# Side-chain replacements in a minibinder against a DUF1259 protein

The target was a DUF1259 domain-containing protein from Bacillota.

Target sequence: MHSFYSTEDPDNEGRTLNLGETVILQEEINRFIFILRKKGILVTVLHNQWLFDEPRIMYIYFESIDKPLDFSRKVAEALEVLRETRVTF

Starting minibinder: LNFADVFRSEDAKPQIKKMKKFFAGSKNKEIKQAGKEFVDAVENDASDKEIDKAFARLLEAVMDQMPPSDKAASKSMQKIIAAMKEAADNQ

This is the structural model for those sequences.
């Protein structure tokens, strides 16, 4: 489940402050951070969900200054890259 | 994981620069002020506590603009803001 929010009042180039939240597996955190950073998205907060020990689920918060649709596209692409490079052994 | 270290990292510098320009031009005074305080704290290498507290205030300013329906969808973010403020107050 993801949640995205973009501030009102974009700048002269149509960019806003965009905030995102998603859940990911603990073992995928570093890879996801790397993918997001390559797209210009900064990971800001990590929060553990310790109700279950396996699989360990993390809430991850991230942000960028982008047009809202560009932000959404970049996040969707990052999630797809994460799935395509997932080790399944 | 130390959240303030993420903001100080070399990889974060381009994004902090973008945020600085964005907040300087913001028409929302609450977001502009909180954003300026956050960027200043990061750029001045303030304590972890001060950086976390400043980011929490920025998130609160953003949430104050959210419609009530969006606030219900962001309960996890509200929990994180509360935890960051509580940690800062207990130092």

All structures and binding outcomes here are predictions, with no measurements behind them.

## Contacts around target Leu19, Arg37 and Glu21

The first candidate, L59M, was predicted to leave binding about the same. Leu59, in binder helix 4, rested against target Leu19, and methionine did likewise. Either hydrophobic side chain seemed adequate there, and the starting design remained the running best.

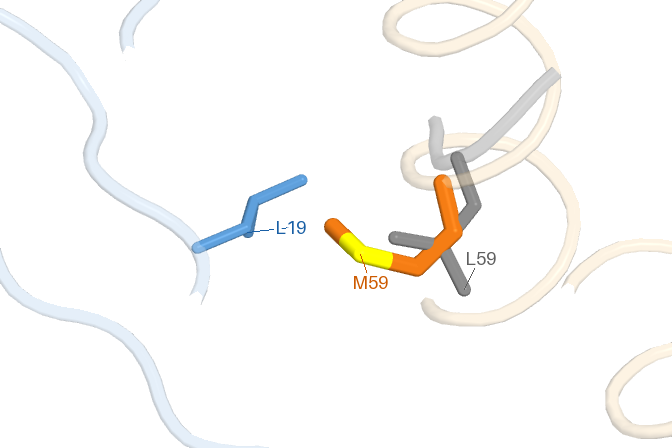
L59M beside target Leu19, with the old side chain in gray, the new one in orange and the target residue in blue. In every panel, a dashed line is a polar contact in that particular model; some don't hold up in repeat predictions, and the text doesn't count them.

D11E, in helix 2, came out about level by the score and was not kept. Binder Asp11 had formed a salt bridge with Arg37 on a target helix. The longer glutamate still touched that arginine but no longer formed the bridge, suggesting that the pairing contributed little.

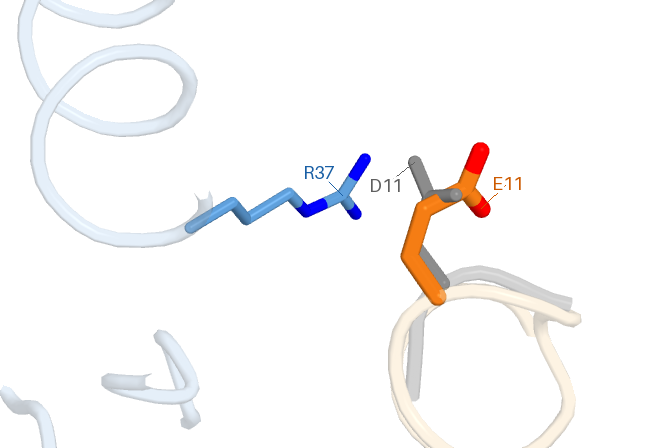
D11E beside target Arg37.

V6Y, in helix 1, was predicted to weaken binding greatly. Binder Val6 had only grazed target Arg37 and Val43, and with tyrosine the binder could not be placed reliably on the target. A large ring may not have fitted where valine sat, though there was no dependable structure to confirm this.

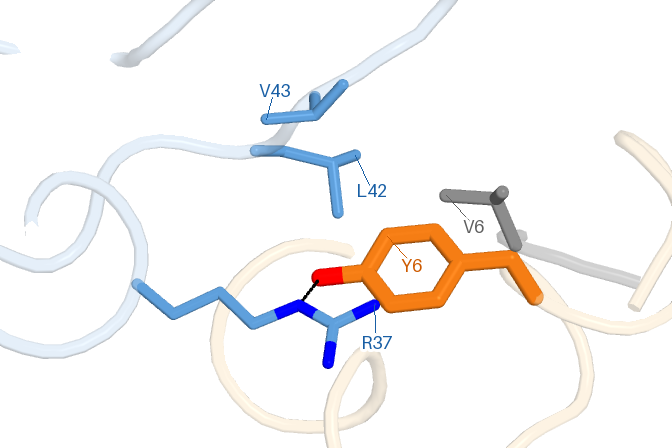
V6Y with target Arg37, Leu42 and Val43.

S76V, in helix 5, made no appreciable difference to predicted binding and was set aside. Binder Ser76 had hydrogen-bonded to target Glu21, whereas valine, lacking a hydroxyl, leaned on target Ser3. Among other shifts, binder Lys79 formed a salt bridge with that glutamate and met target Tyr61, which may have offset the lost bond.

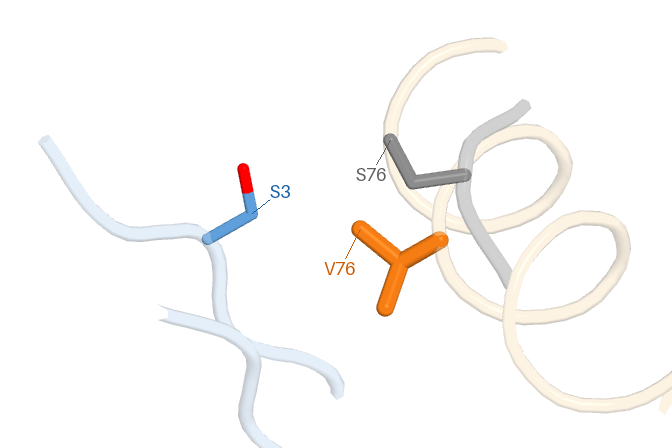
S76V near target Ser3, with the old binder laid onto the new pose.

## The target strands around Leu42 and Thr44

D11N/M19F, both in helix 2, roughly tied with the running best by the score and was not retained. Neutral Asn11 gave up the salt bridge to target Arg37. Binder Phe19 kept methionine's contacts with target Glu63 and Ile65 and added Leu17, Leu42 and Ser64, while binder Ala12 lost touch with target Leu42. The broader packing brought no net gain, although the two replacements could have masked each other.

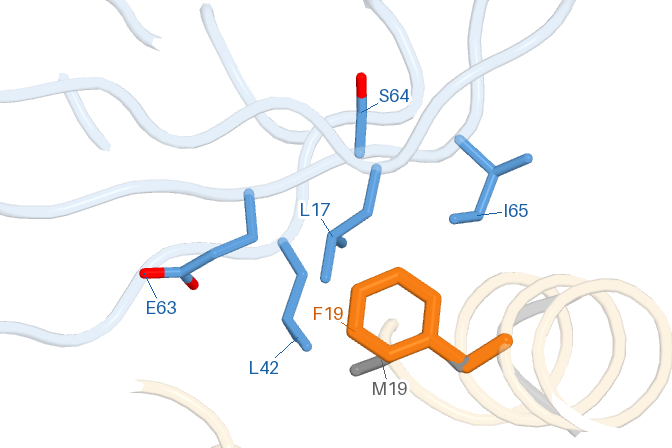
M19F among target Leu17, Leu42, Glu63, Ser64 and Ile65.

F3I, in helix 1, was predicted to strengthen binding and became the running best. Binder Phe3 had lain against target Val45 and Leu46; isoleucine sat against Thr44 on the same strand, and binder Met19 parted from target Glu63. The compact, branched side chain may have seated the helix more comfortably, but the contacts alone did not explain the gain.

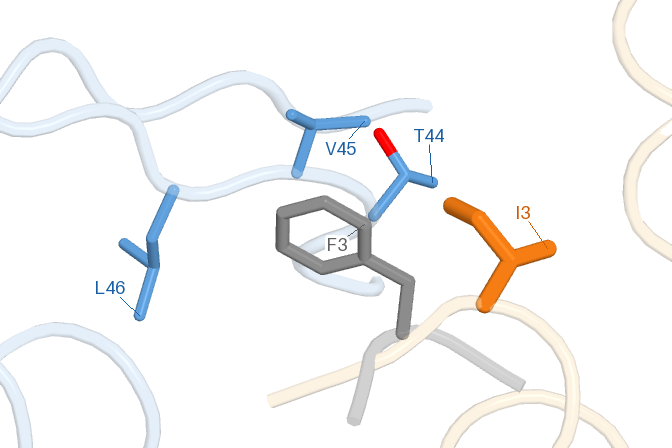
F3I along target Thr44, Val45 and Leu46.

F7S, also in helix 1, left predicted binding essentially unchanged. Binder Phe7 had covered target Leu42 and Thr44, while serine found no lasting partner. Binder Met19 regained target Glu63, so either that compensated or the ring mattered less than its packing implied. The running best kept Phe7.

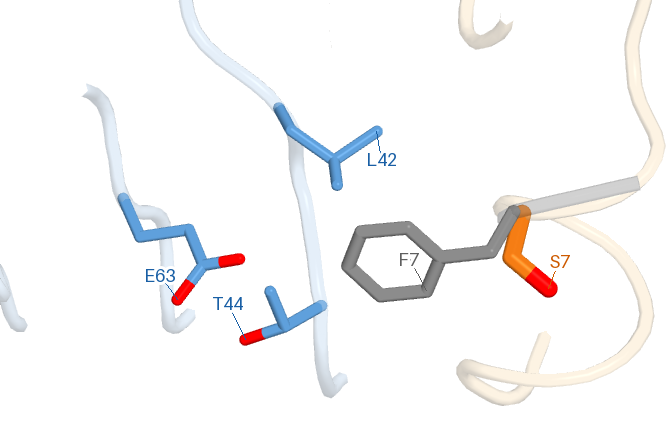
F7S with target Leu42, Thr44 and Glu63.

## Target Tyr61, Arg37 and the surface around Thr16

Q65Y/I80V was far inferior by the score. In binder helix 4, Gln65 had hydrogen-bonded to target Tyr5 and touched Glu8; in helix 5, Ile80 had rested on target Tyr61. The candidate yielded no trustworthy bound arrangement. Added bulk at position 65, reduced packing at position 80, or both could have been responsible.

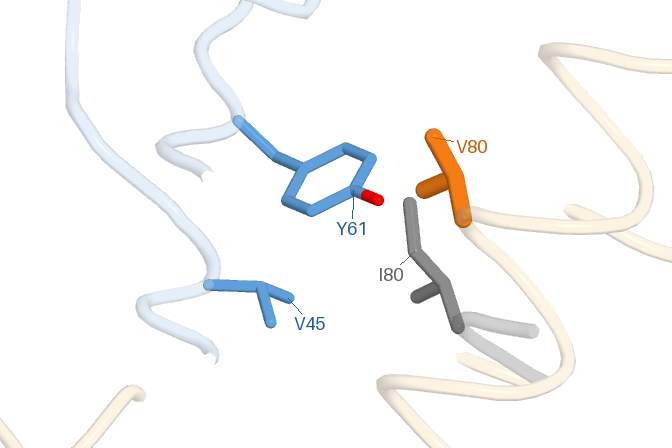
I80V near target Val45 and Tyr61.

D11Q/L59V was predicted to impair binding severely. In the running best, binder Asp11 made a salt bridge with target Arg37, and binder Leu59 just brushed target Leu19. The new complex was too uncertain to interpret. Earlier candidates had lost that bridge without penalty, casting some suspicion on the shorter valine, which also suits helices less well, but neither replacement was tested alone.

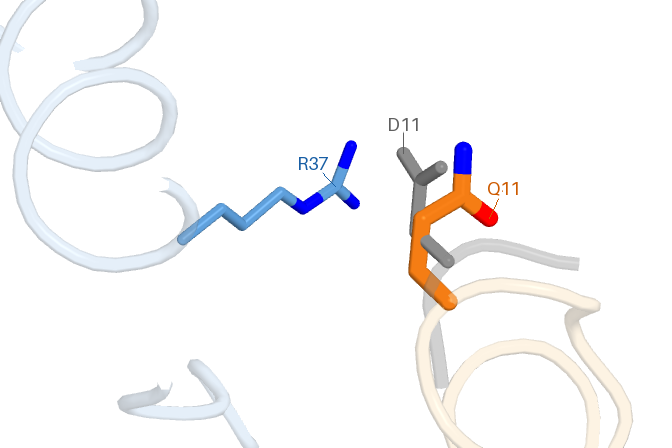
D11Q beside target Arg37.

F22H/K79N was inferior to the running best by the score. Phe22, in binder helix 2, had spanned target Asp11, Thr16, Leu17 and Ile65, of which histidine retained only Thr16 and Ile65. New hydrogen bonds from binder Ser26 and the Lys27 backbone to target Asp9 did not make up the difference. Position 79 in helix 5 had no stable target contact before or after, so the smaller, more polar ring was the likelier cause, though an unproven one.

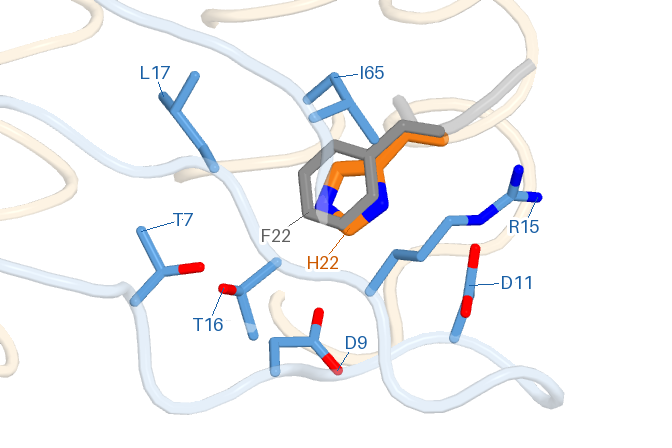
F22H with target Thr7, Asp9, Asp11, Arg15, Thr16, Leu17 and Ile65.

## Polar groups at target Glu63, Asp9 and His47

F55H, in helix 4, was predicted to improve binding and joined F3I in the running best. Histidine preserved phenylalanine's contact with target Thr44 and also reached target Glu63, forming a hydrogen bond. Binder Gln15 gained a hydrogen bond to the backbone of target Ile65, and binder Met19 returned to target Glu63. A ring that could both pack and donate a hydrogen bond appeared to suit this partly polar surface.

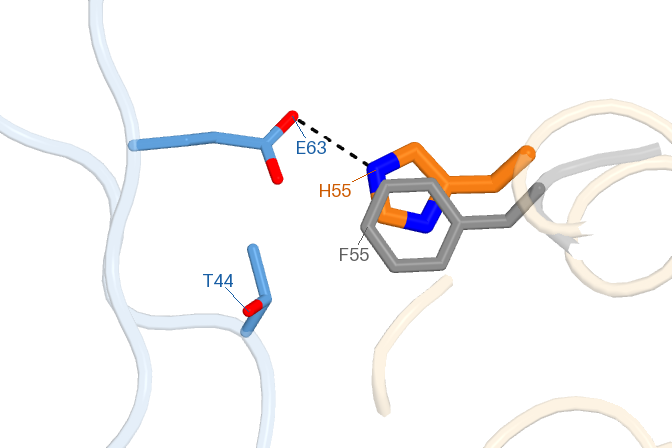
F55H beside target Thr44 and Glu63.

F22Y/I80Y was superior by the score, and both replacements were carried forward. Binder Tyr22 kept phenylalanine's packing against target Arg15, Thr16 and Ile65, lost that against Asp11, and hydrogen-bonded to target Thr7 and the Asp9 backbone. Where binder Ile80 had met only target Tyr61, Tyr80 also covered Thr44 and Val45 and hydrogen-bonded to Thr44 and Glu63. The binder loop at Ser26 and Lys27 bonded to target Asp9 as well. Each tyrosine offered both a broad ring and a hydroxyl, but their shares of the gain could not be separated.

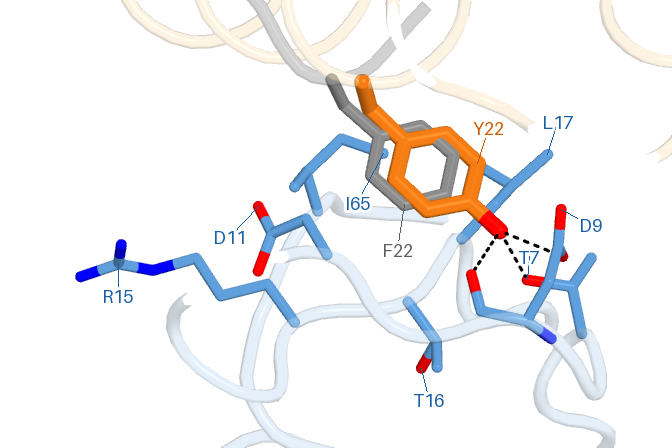
F22Y with target Thr7, Asp9, Asp11, Arg15, Thr16, Leu17 and Ile65.

With Y80L, binding was predicted to weaken. Leucine still lay against target Val45 and Tyr61, but it no longer reached Thr44 and could not hydrogen-bond to that residue or to Glu63. Elsewhere on helix 5, binder Ala73 and Ser76 lost their contacts with target Tyr5 and Ser3, respectively. Hydrophobic packing alone apparently could not substitute for tyrosine's reach and hydroxyl.

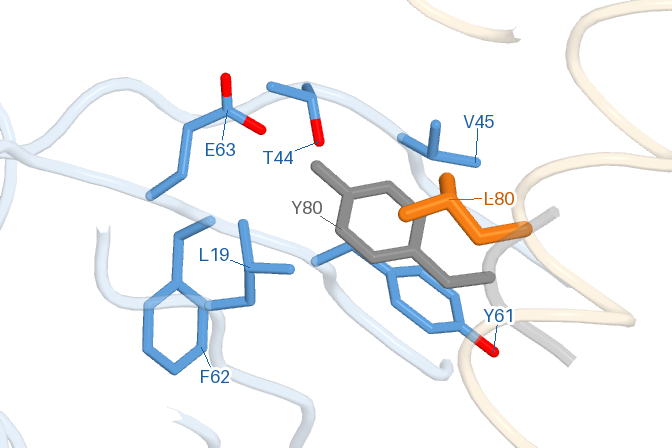
Y80L among target Leu19, Thr44, Val45, Tyr61, Phe62 and Glu63.

A83S, about a turn further along helix 5, was inferior by the score. Binder Ala83 had nestled against target His47, whereas serine held no consistent contact, and the same contacts of binder Ala73 and Ser76 disappeared. Serine is more polar and less favorable in a helix than alanine, and either property might have loosened this stretch.

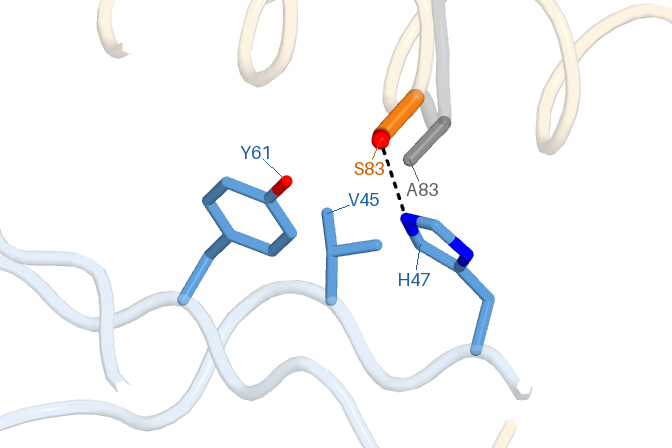
A83S near target Val45, His47 and Tyr61.

## Around target Ile65 and Leu17, and the binder's ends

M19R, in helix 2, was predicted to impair binding. Arginine maintained methionine's contacts with target Glu63 and Ile65 and added a salt bridge to the glutamate. However, binder Gln15 stopped packing against target Ile65, and binder Ile3 left target Val45. The cost of partly burying a charge beside hydrophobic residues may have exceeded what the bridge returned.

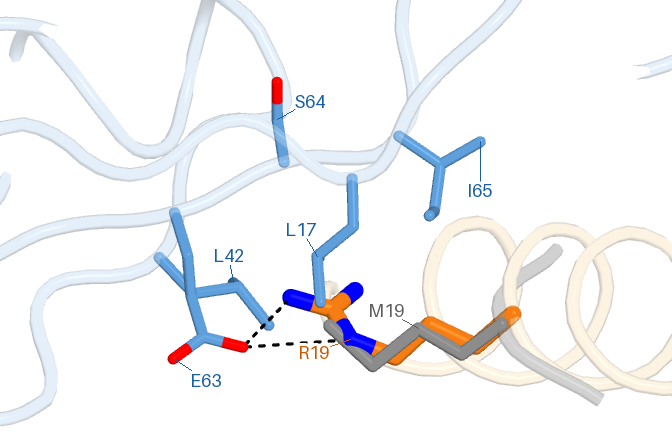
M19R among target Leu17, Leu42, Glu63, Ser64 and Ile65.

Y22S was predicted to weaken binding. Serine touched target Asp11 and Ile65 but lost tyrosine's hydrogen bonds to target Thr7 and Asp9, along with its packing against Arg15 and Thr16. A new salt bridge between binder Lys21 and target Glu13 did not rescue the candidate. The hydroxyl seemed to need the ring to carry it within reach of its partners.

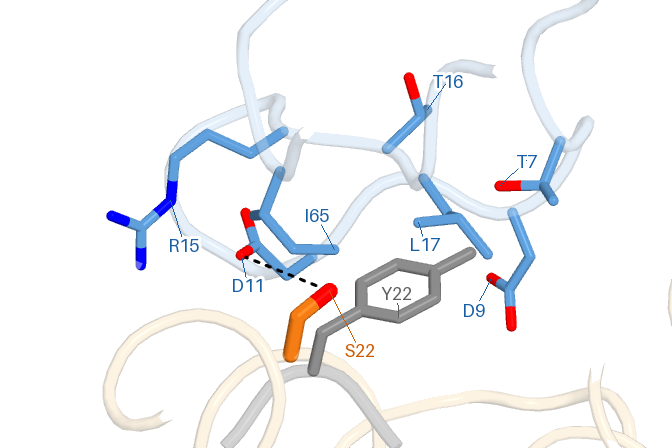
Y22S with target Thr7, Asp9, Asp11, Arg15, Thr16, Leu17 and Ile65.

By the score, L1F/M19E was inferior to the running best. At the binder's amino terminus, Leu1 had touched target Val45 and Leu46, while phenylalanine met only Val45. Binder Glu19 lay against target Leu17 and Ile65 but put its negative charge near target Glu63, and binder Gln15 lost its hydrogen bonds to the target backbone at Gly40 and Ile65. Charge repulsion was a plausible cause, although L1F may have contributed.

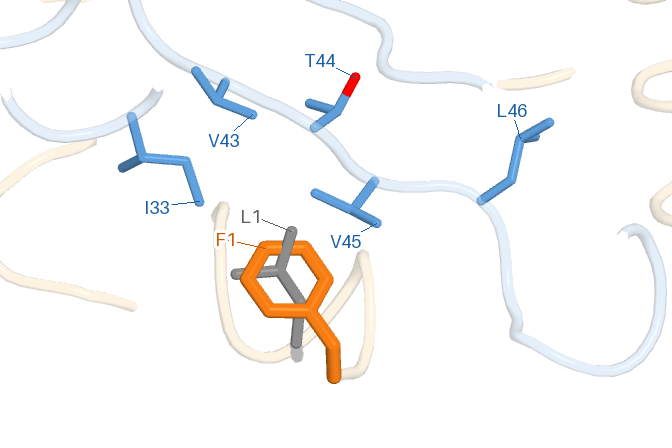
L1F near target Ile33, Val43, Thr44, Val45 and Leu46.

L58V/E86D, which shortened two side chains, was predicted to impair binding. Position 58 in binder helix 4 only skimmed target Leu17 with either residue. In helix 5, Glu86 had hydrogen-bonded to target His47, and aspartate lost that contact despite carrying the same charge. Insufficient reach could explain the outcome, but so could an effect of valine on the binder's own helix.

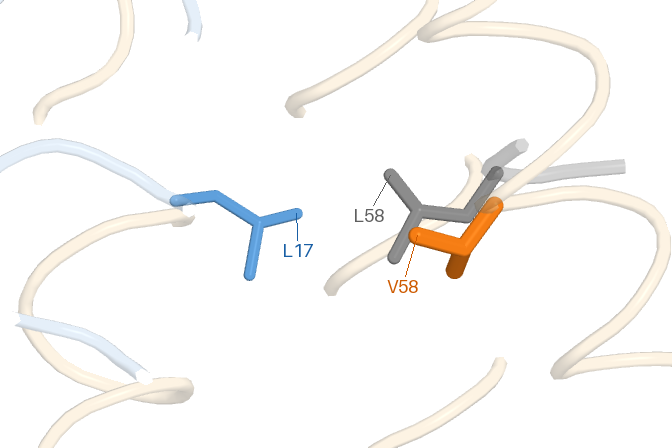
L58V beside target Leu17.

Y22E was inferior by the score. Of tyrosine's contacts, glutamate kept only the one with target Ile65, and it brought a negative charge close to target Asp11. Binder His55 and Ala83 also slipped off target Thr44 and His47, respectively. As with serine, losing the ring and its hydrogen bonds probably mattered, here perhaps compounded by repulsion from the acidic target loop.

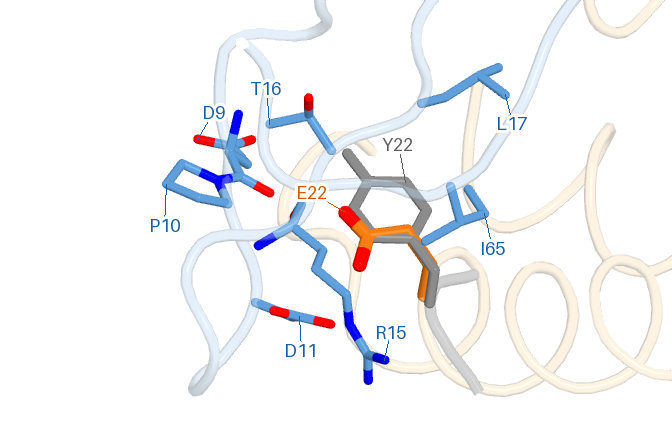
Y22E with target Asp9, Pro10, Asp11, Arg15, Thr16, Leu17 and Ile65.

## The whole interface

The best design overall carried F3I/F22Y/F55H/I80Y. It was far superior to the starting design by the score, and its interface was predicted with confidence.

Final sequence: LNIADVFRSEDAKPQIKKMKKYFAGSKNKEIKQAGKEFVDAVENDASDKEIDKAHARLLEAVMDQMPPSDKAASKSMQKYIAAMKEAADNQ

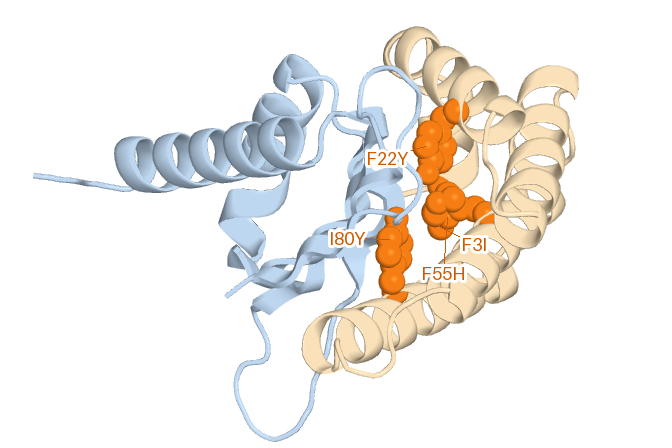
The final complex, with the target in pale blue, the binder in pale orange and the side chains that differ from the start as orange spheres.

The predictions favored a binder that packed across the target's strands while satisfying the polar groups on and beside them. Binder His55 and Tyr80 both rested on target Thr44 and hydrogen-bonded to Glu63, while binder Tyr22 covered target Thr16 and Ile65 and bonded to the loop at Thr7 and Asp9. Around these rings, the favored binder residues were a compact isoleucine at position 3, an uncharged hydrophobic side chain such as methionine at 19, and alanine at 83, facing target His47.

The predictions disfavored tyrosine at binder position 6, arginine at 19, serine or glutamate at 22, leucine at 80 and serine at 83. Paired replacements gave less certain warnings against glutamate at 19, histidine at 22, bulky rings at 1 and 65, and shorter side chains at 58, 59, 80 and 86. Salt bridges were a poor guide to predicted binding; the better choice near target Glu63 and the acidic loop was a ring that could both pack and hydrogen-bond.